Engineer: This site puts a run of acidic loop residues beside strands where leucines and valine mix with polar and basic side chains. How does a nanobody satisfy the charges and cover the greasy patches at once? The target is UPF0235 protein A2Z25_00220, from Planctomycetota.

Target sequence: MTNLSIREDDDGVVFRAKIVPGSSGSTRICGLLDGMLKVKVSAPPERGKANQCLVKFLANELGVKKNAVSILSGKTSPVKQVQVLGMSARTLLRKLDLTEQDADE

Starting nanobody: QVQLVESGGGSAQPGGSLRLSCAVSGSTSDLFAYGWFRQAPGKQRELVARIYSPNGVINYADSVKGRFTISRDNGWNTVYLQSNSLKPEDSAVYYCNVRKAVPGTPGIIDYWGQGTQVTVSS

The predicted pose of the binder on its target:
Amino acid sequence: MTNLSIREDDDGVVFRAKIVPGSSGSTRICGLLDGMLKVKVSAPPERGKANQCLVKFLANELGVKKNAVSILSGKTSPVKQVQVLGMSARTLLRKLDLTEQDADE
Amino acid sequence: QVQLVESGGGSAQPGGSLRLSCAVSGSTSDLFAYGWFRQAPGKQRELVARIYSPNGVINYADSVKGRFTISRDNGWNTVYLQSNSLKPEDSAVYYCNVRKAVPGTPGIIDYWGQGTQVTVSS
Repeated sequence: MTNLSIREDDDGVVFRAKIVPGSSGSTRICGLLDGMLKVKVSAPPERGKANQCLVKFLANELGVKKNAVSILSGKTSPVKQVQVLGMSARTLLRKLDLTEQDADE
Repeated sequence: QVQLVESGGGSAQPGGSLRLSCAVSGSTSDLFAYGWFRQAPGKQRELVARIYSPNGVINYADSVKGRFTISRDNGWNTVYLQSNSLKPEDSAVYYCNVRKAVPGTPGIIDYWGQGTQVTVSS
């Protein structure tokens, strides 16, 4: 029951995503790992394609425009630092169904 | 470390223009946001304009929309603020700011220049 580590500032939120490569199914959230959002990405093996898929997936899940979602670092790493503009940490957690009230206090 | 050096400040008449420049050097990998802030005497520092390098998104303060334009060179070594239709209310110290991603954390680092004075005659 690990919480997602989120930085919130005047621009929005920043968090980390851990990418699980090569799934045969659809792209989906697979839970949390070490304060990171674990995402199974259904995309060609080149990391550029996985990055595009991740950005599109998160934009759709969060109900924001694609250009509101950016990978700030880790473009060639399975661990990506992701920014979402114009969003609060509370709204992020709610839209990803990761509220603190779902875990034991 | 990141070094930021502003230039191009000075005096202008109302309706005039100034072009501010910020030279960006040092450890510039993972910089993802470049911008201008300003602070007038007795007021809080406020955002003027910011551009995000990953996607090119630009945010302007409402007070400068349509009058100021943020831009940069191809290498992100210099960031500019073209300040047109200047008003006495634009008088302030203008600061260059960049934001750096801290790999492996959700953390960021802000870097600030020393500032350049803009004075618009009343």

Analyst: None of these binders has been made or assayed, so every structure and outcome is a prediction. Numbering is sequential along each chain, with no antibody scheme. At the start, the binder's CDR2 lies against the target's Asp11, Ser70 and Leu85, CDR1 meets Leu72, and CDR3 reaches Arg7, Asp9 and Gln81. Each step is compared with the parent, the best design so far.

Engineer: The first edit is proline 54 to asparagine, in CDR2. The proline rests against the target's Ser70.

Analyst: It ranks lower, and the complex has no reliable arrangement from which to read contacts. Losing the ring may loosen the loop, at least with these neighbors.

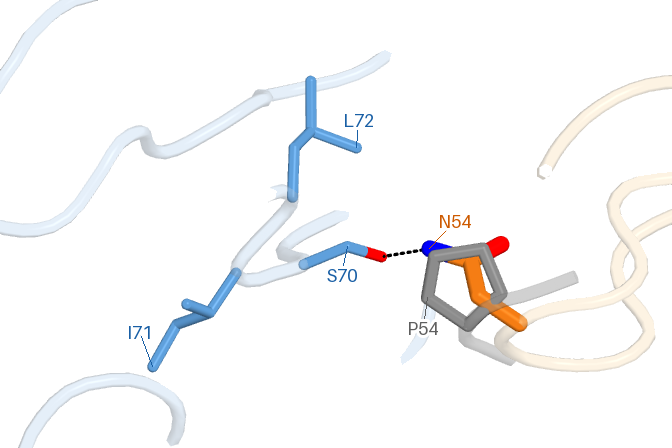
Proline 54 to asparagine near the target's Ser70, Ile71 and Leu72, with the old side chain gray, the new one orange and target residues blue. Dashes in these pictures mark polar contacts in a single prediction; a bond that most other predictions lack is treated as absent in the text.

Engineer: What about proline 103 to phenylalanine, in CDR3? That proline only grazes the target's Gln81.

Analyst: The edit is predicted to impair binding, and the nanobody's placement becomes uncertain. A proline with little contact may still be shaping its loop.

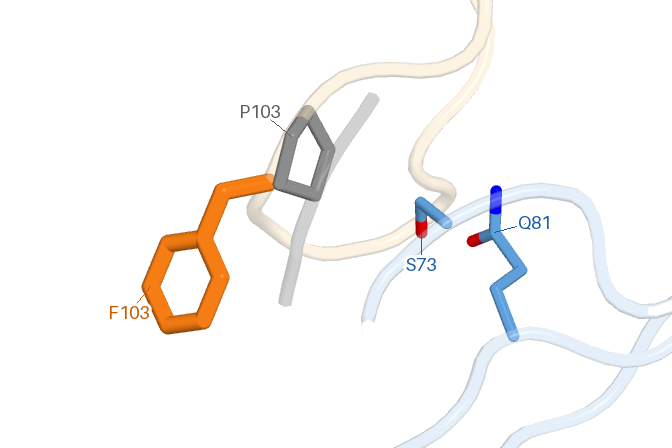
Proline 103 to phenylalanine, with the target's Ser73 and Gln81.

Engineer: Next come arginine 50 to tyrosine and asparagine 55 to histidine, both in CDR2. Arg50 forms a salt bridge with the target's Asp11, while Asn55 hydrogen-bonds to its Ser70 and the backbone of its Asn67.

Analyst: The pair scores far below the parent, with no dependable binding mode. Losing the positive charge is a plausible cause, but the blame cannot be divided between the edits.

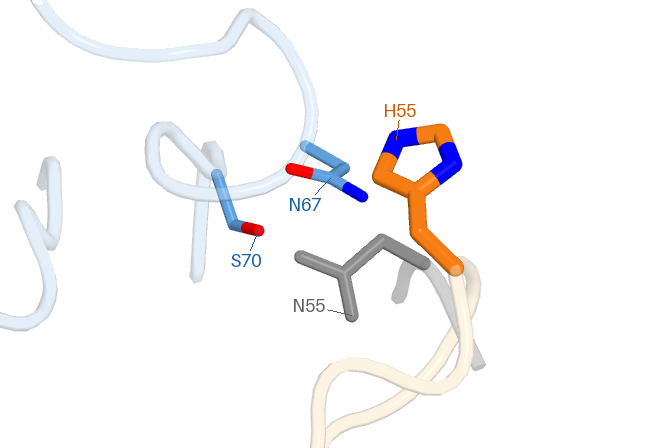
Asparagine 55 to histidine, with the target's Asn67 and Ser70.

Engineer: And arginine 50 to methionine alone, at that same salt bridge?

Analyst: It is predicted to bind worse, again without a settled position. Methionine is long and flexible but neutral, which suggests that the target's Asp11 needs the charge.

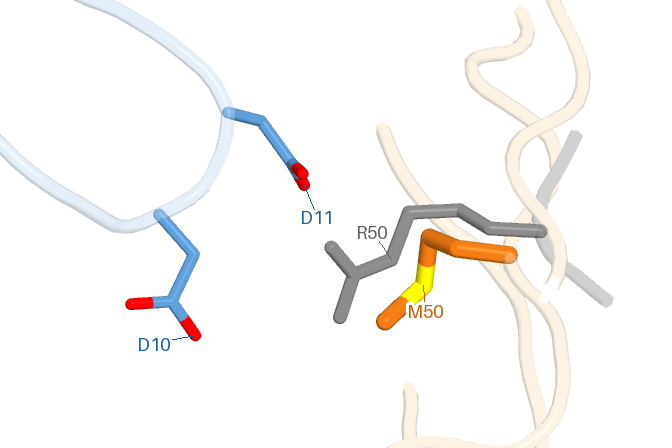
Arginine 50 to methionine, with the target's Asp10 and Asp11.

Engineer: Take phenylalanine 32 to tryptophan together with arginine 50 to leucine. Phe32, in CDR1, lies against the target's Leu72, and Arg50 pairs with its Asp11.

Analyst: That ranks far lower and yields no trustworthy contacts. Leucine cannot form the salt bridge, and tryptophan may crowd Leu72, though its own effect is not isolated.

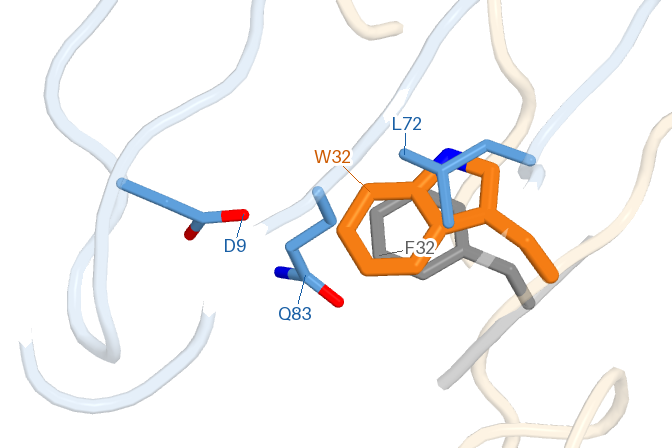
Phenylalanine 32 to tryptophan, with the target's Asp9, Leu72 and Gln83.

Engineer: Now tyrosine 52 to histidine, with proline 54 to asparagine. Tyr52, in CDR2, hydrogen-bonds to the target's Asp11 and contacts Asp11, Gln83 and Leu85. Pro54 sits against its Ser70.

Analyst: This design is predicted to bind far better and becomes the parent. His52 keeps the hydrogen bond and the packing with Asp11 and Leu85, but leaves Gln83. Asn54 hydrogen-bonds to Ser70, and the binder's Arg50 gains a salt bridge to the target's Asp10. CDR3 contacts shift too, with Pro106 leaving the target's Ser5 and Val14.

The smaller ring may let CDR2 settle closer to the acidic loop. Asn54 alone ranks lower, so His52 matters in this pairing, but no variant shows whether it would suffice alone.

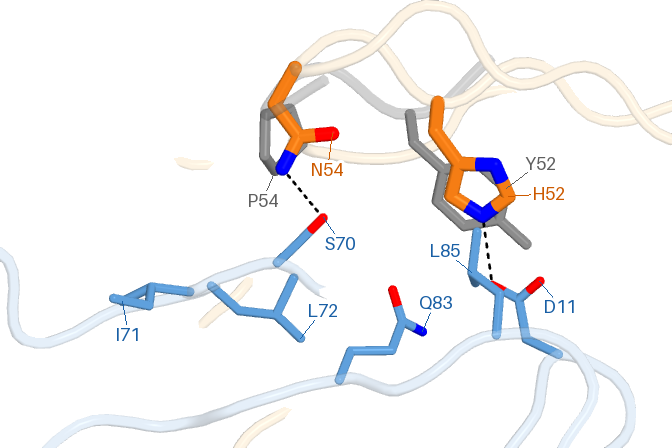
Tyrosine 52 to histidine and proline 54 to asparagine, with the target's Asp11, Ser70, Leu72, Gln83 and Leu85.

Engineer: On that parent, how does arginine 99 to histidine fare? This CDR3 arginine bridges the target's Asp9 and Asp11 while sitting near the like charge of its Arg7.

Analyst: It scores far below the parent, and the docking is unresolved. Histidine is shorter and mostly neutral, so the salt bridges probably outweigh any relief from repulsion.

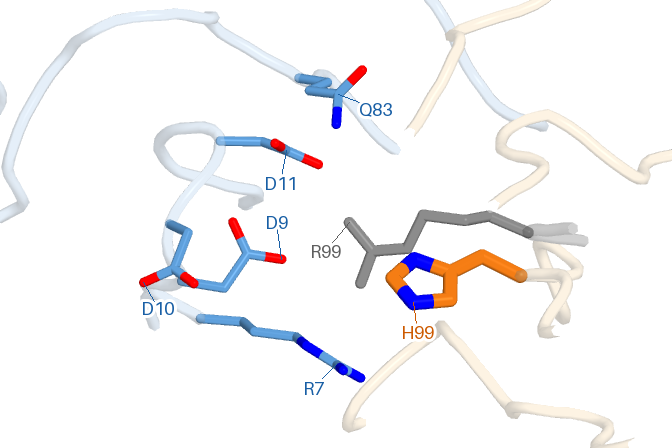
Arginine 99 to histidine, with the target's Arg7, Asp9, Asp10 and Asp11.

Engineer: Alanine 101, also in CDR3, touches the target's Leu72. What does alanine 101 to phenylalanine do?

Analyst: It is predicted to impair binding severely, leaving no clear complex. A leucine partner suits a hydrophobic residue, but there may be room for little more than a methyl group.

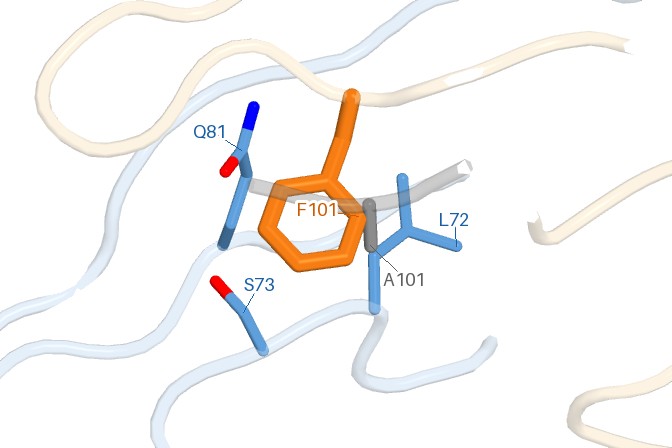
Alanine 101 to phenylalanine, with the target's Leu72, Ser73 and Gln81.

Engineer: Then arginine 50 to proline, where the arginine now pairs with the target's Asp10 and Asp11?

Analyst: It ranks far lower, with no reliable placement. Proline removes the charge and a backbone hydrogen-bond donor, so it may also disturb the nanobody's own strand.

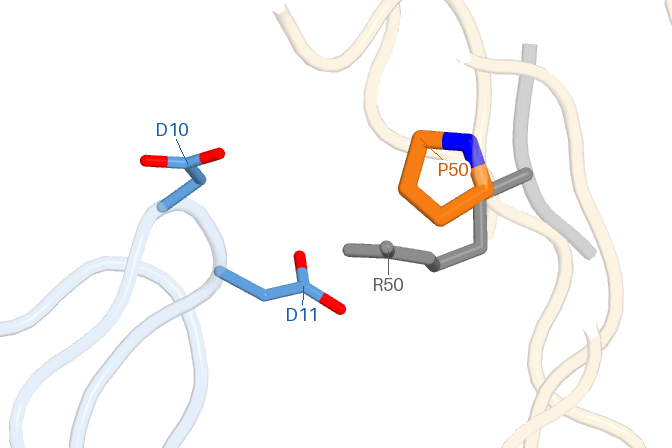
Arginine 50 to proline, with the target's Asp10 and Asp11.

Engineer: Consider asparagine 55 to glutamine. In this parent, Asn55 hydrogen-bonds to the backbone of the target's Asn67.

Analyst: It scores about level with the parent, which stays. Gln55 exchanges the hydrogen bond for packing against Asn67 and Ser70. In CDR3, the backbone bond to the target's Gln81 passes from Gly104 to Gly107, and Ile108 leaves the target's Leu72. The trades seem to balance.

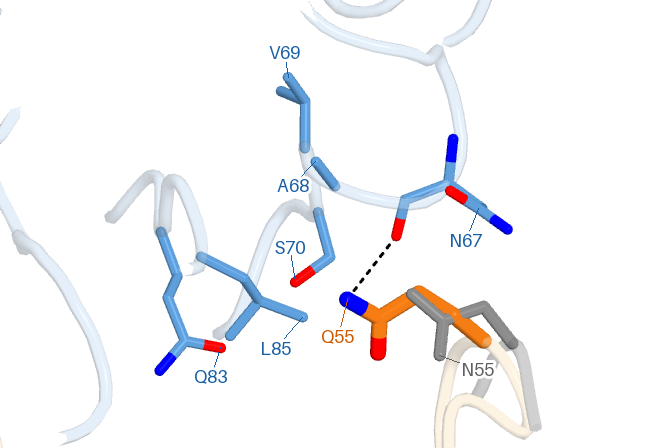
Asparagine 55 to glutamine, with the target's Asn67, Ser70, Gln83 and Leu85.

Engineer: What of histidine 52 to tryptophan? The histidine hydrogen-bonds to the target's Asp11 and nestles against it and Leu85.

Analyst: The variant is predicted to bind far worse and finds no convincing fit. Tryptophan can also donate a hydrogen bond, so bulk or geometry is the likely trouble. That agrees with histidine doing better than tyrosine alongside Asn54.

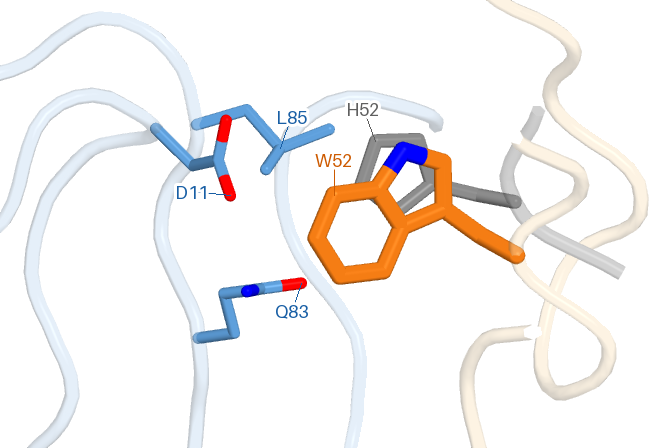
Histidine 52 to tryptophan, with the target's Asp11, Gln83 and Leu85.

Engineer: Here are arginine 50 to glutamate and alanine 101 to glycine. The arginine engages the target's Asp10 and Asp11, and the alanine its Leu72.

Analyst: Together they rank far lower, and the contacts are uncertain. Glutamate would face acids that repel it, while glycine gives up the methyl contact and adds flexibility. Either or both could contribute.

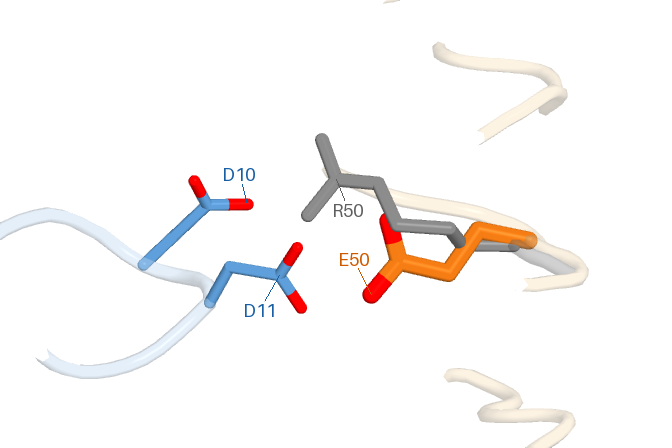
Arginine 50 to glutamate, overlaid on the parent's pose, with the target's Asp10 and Asp11.

Engineer: How about aspartate 30 to arginine with arginine 99 to glycine? Asp30, in CDR1, has no lasting target contact, and Arg99 pairs with the target's Asp9 and Asp11.

Analyst: This scores far below the parent, with no well-defined complex. The effect of Arg30 alone is unknown, but extra positive charge there does not appear to substitute for an arginine placed at the acids.

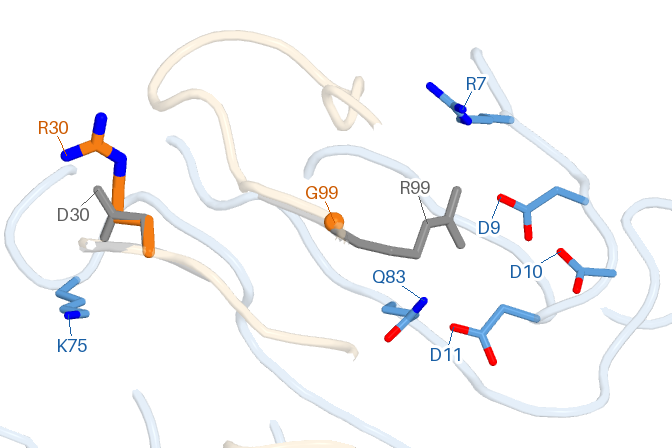
Aspartate 30 to arginine and arginine 99 to glycine, overlaid on the parent's pose, with the target's Arg7, Asp9, Asp10, Asp11 and Lys75.

Engineer: Next is isoleucine 108 to methionine, in CDR3. Ile108 contacts the target's Arg7, Val14 and Leu72, and its backbone hydrogen-bonds to Arg7.

Analyst: It is predicted to bind worse. Met108 still touches Arg7 and Val14 but loses Leu72 and the backbone bond, and the binder's Asp110 loses its salt bridge to Arg7. New contacts with the target's Asp10, Arg16 and Ser73 do not compensate. The branched isoleucine may hold this stretch in better shape.

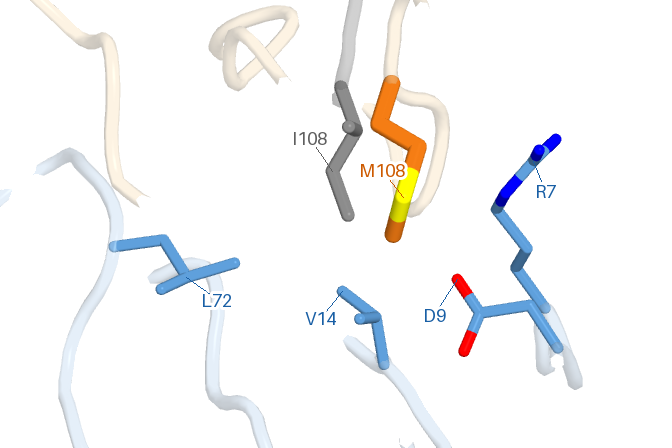
Isoleucine 108 to methionine, with the target's Arg7, Asp9, Val14 and Leu72.

Engineer: And its neighbor, glycine 107 to tyrosine? The glycine only brushes the target's Gln81.

Analyst: It ranks higher and is carried forward. Tyr107 hydrogen-bonds to Gln81 through its backbone, taking over from Gly104, which now bonds to the target's Arg16. The binder's Arg99 gains the target's Asp10 and Pro103 meets its Ser73, while Ile108 loses Leu72 and the bond to Arg7.

Much of that shift also occurs with Met108, so the contacts do not fully explain the gain. Replacing glycine may steady the loop.

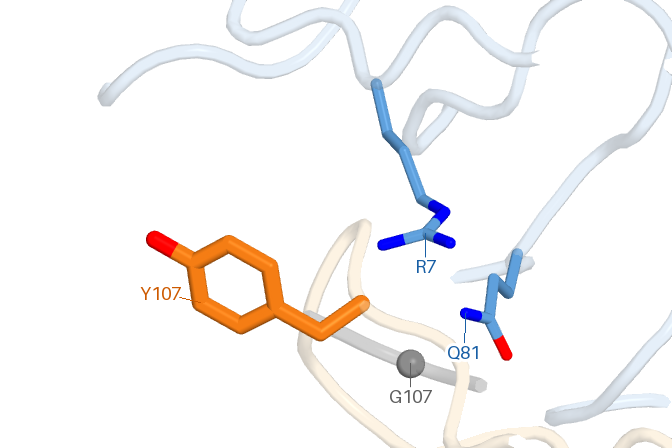
Glycine 107 to tyrosine, with the target's Arg7 and Gln81.

Engineer: With Tyr107 in place, what about phenylalanine 32 to serine? The ring still leans on the target's Leu72.

Analyst: The edit is predicted to impair binding. Ser32 hardly reaches Leu72, and the binder's Pro106 loses the target's Arg16. A small polar side chain probably leaves the leucine poorly covered.

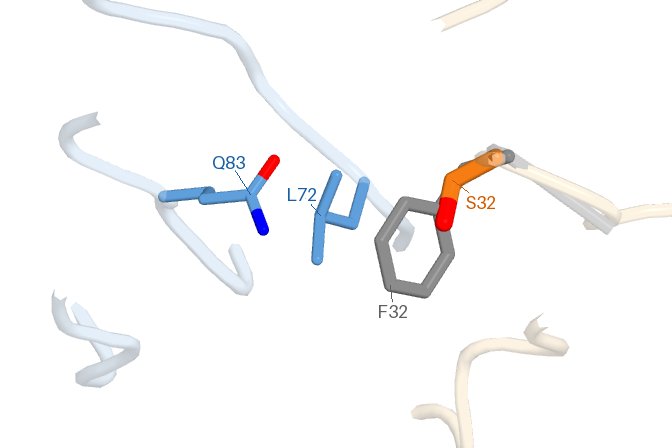
Phenylalanine 32 to serine, with the target's Leu72 and Gln83.

Engineer: Then proline 106 to isoleucine, in CDR3, where the proline lies against the target's Arg16?

Analyst: It scores above the parent and is kept. Ile106 spreads across the target's Ser5, Ile6, Arg7, Val14 and Phe15. Its branched hydrophobic side chain probably fills this surface more fully than the compact ring.

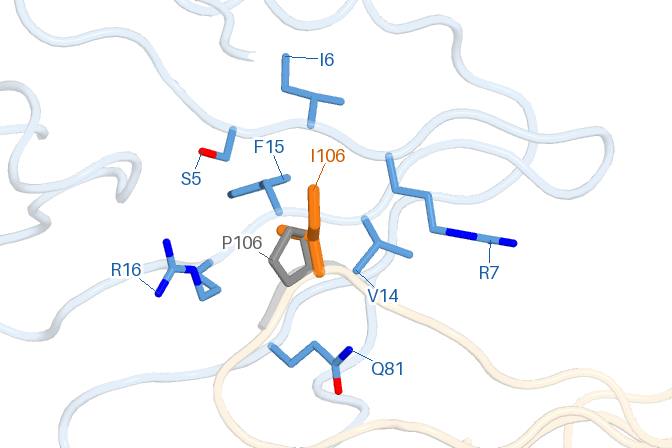
Proline 106 to isoleucine, with the target's Ser5, Ile6, Arg7, Val14, Phe15 and Arg16.

Engineer: Which design is best overall?

Analyst: The one carrying His52, Asn54, Ile106 and Tyr107. It is predicted to bind far better than the start, with a confidently modelled interface.

Final nanobody: QVQLVESGGGSAQPGGSLRLSCAVSGSTSDLFAYGWFRQAPGKQRELVARIHSNNGVINYADSVKGRFTISRDNGWNTVYLQSNSLKPEDSAVYYCNVRKAVPGTIYIIDYWGQGTQVTVSS

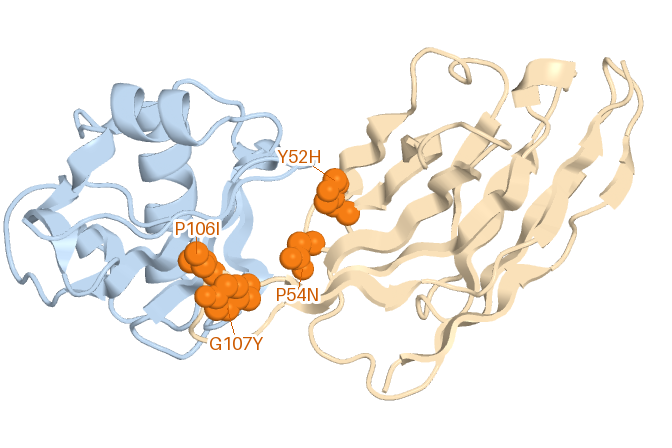
The whole final complex, with the target pale blue, the binder pale orange and the side chains that differ from the start as orange spheres.

Engineer: So what does this target want from a binder?

Analyst: The predictions favor arginines at binder positions 50 and 99, facing the target's Asp9, Asp10 and Asp11. Beside them, they favor a compact hydrogen-bonding ring, His52, in company with Asn54, although Asn54 has no steady contact in the final model. Position 55 accepts either asparagine or glutamine.

The hydrophobic contacts need matching sizes: Phe32 and the small Ala101 against the target's Leu72, Ile106 over its Val14 and neighbors, and Ile108 along its Arg7. Pro103 and Tyr107 are favored in a CDR3 whose backbone bonds to the target's Arg16 and Gln81. The predictions argue against removing either arginine, putting a bulky ring at 52, 101 or 103, or shrinking Phe32 to a small polar residue.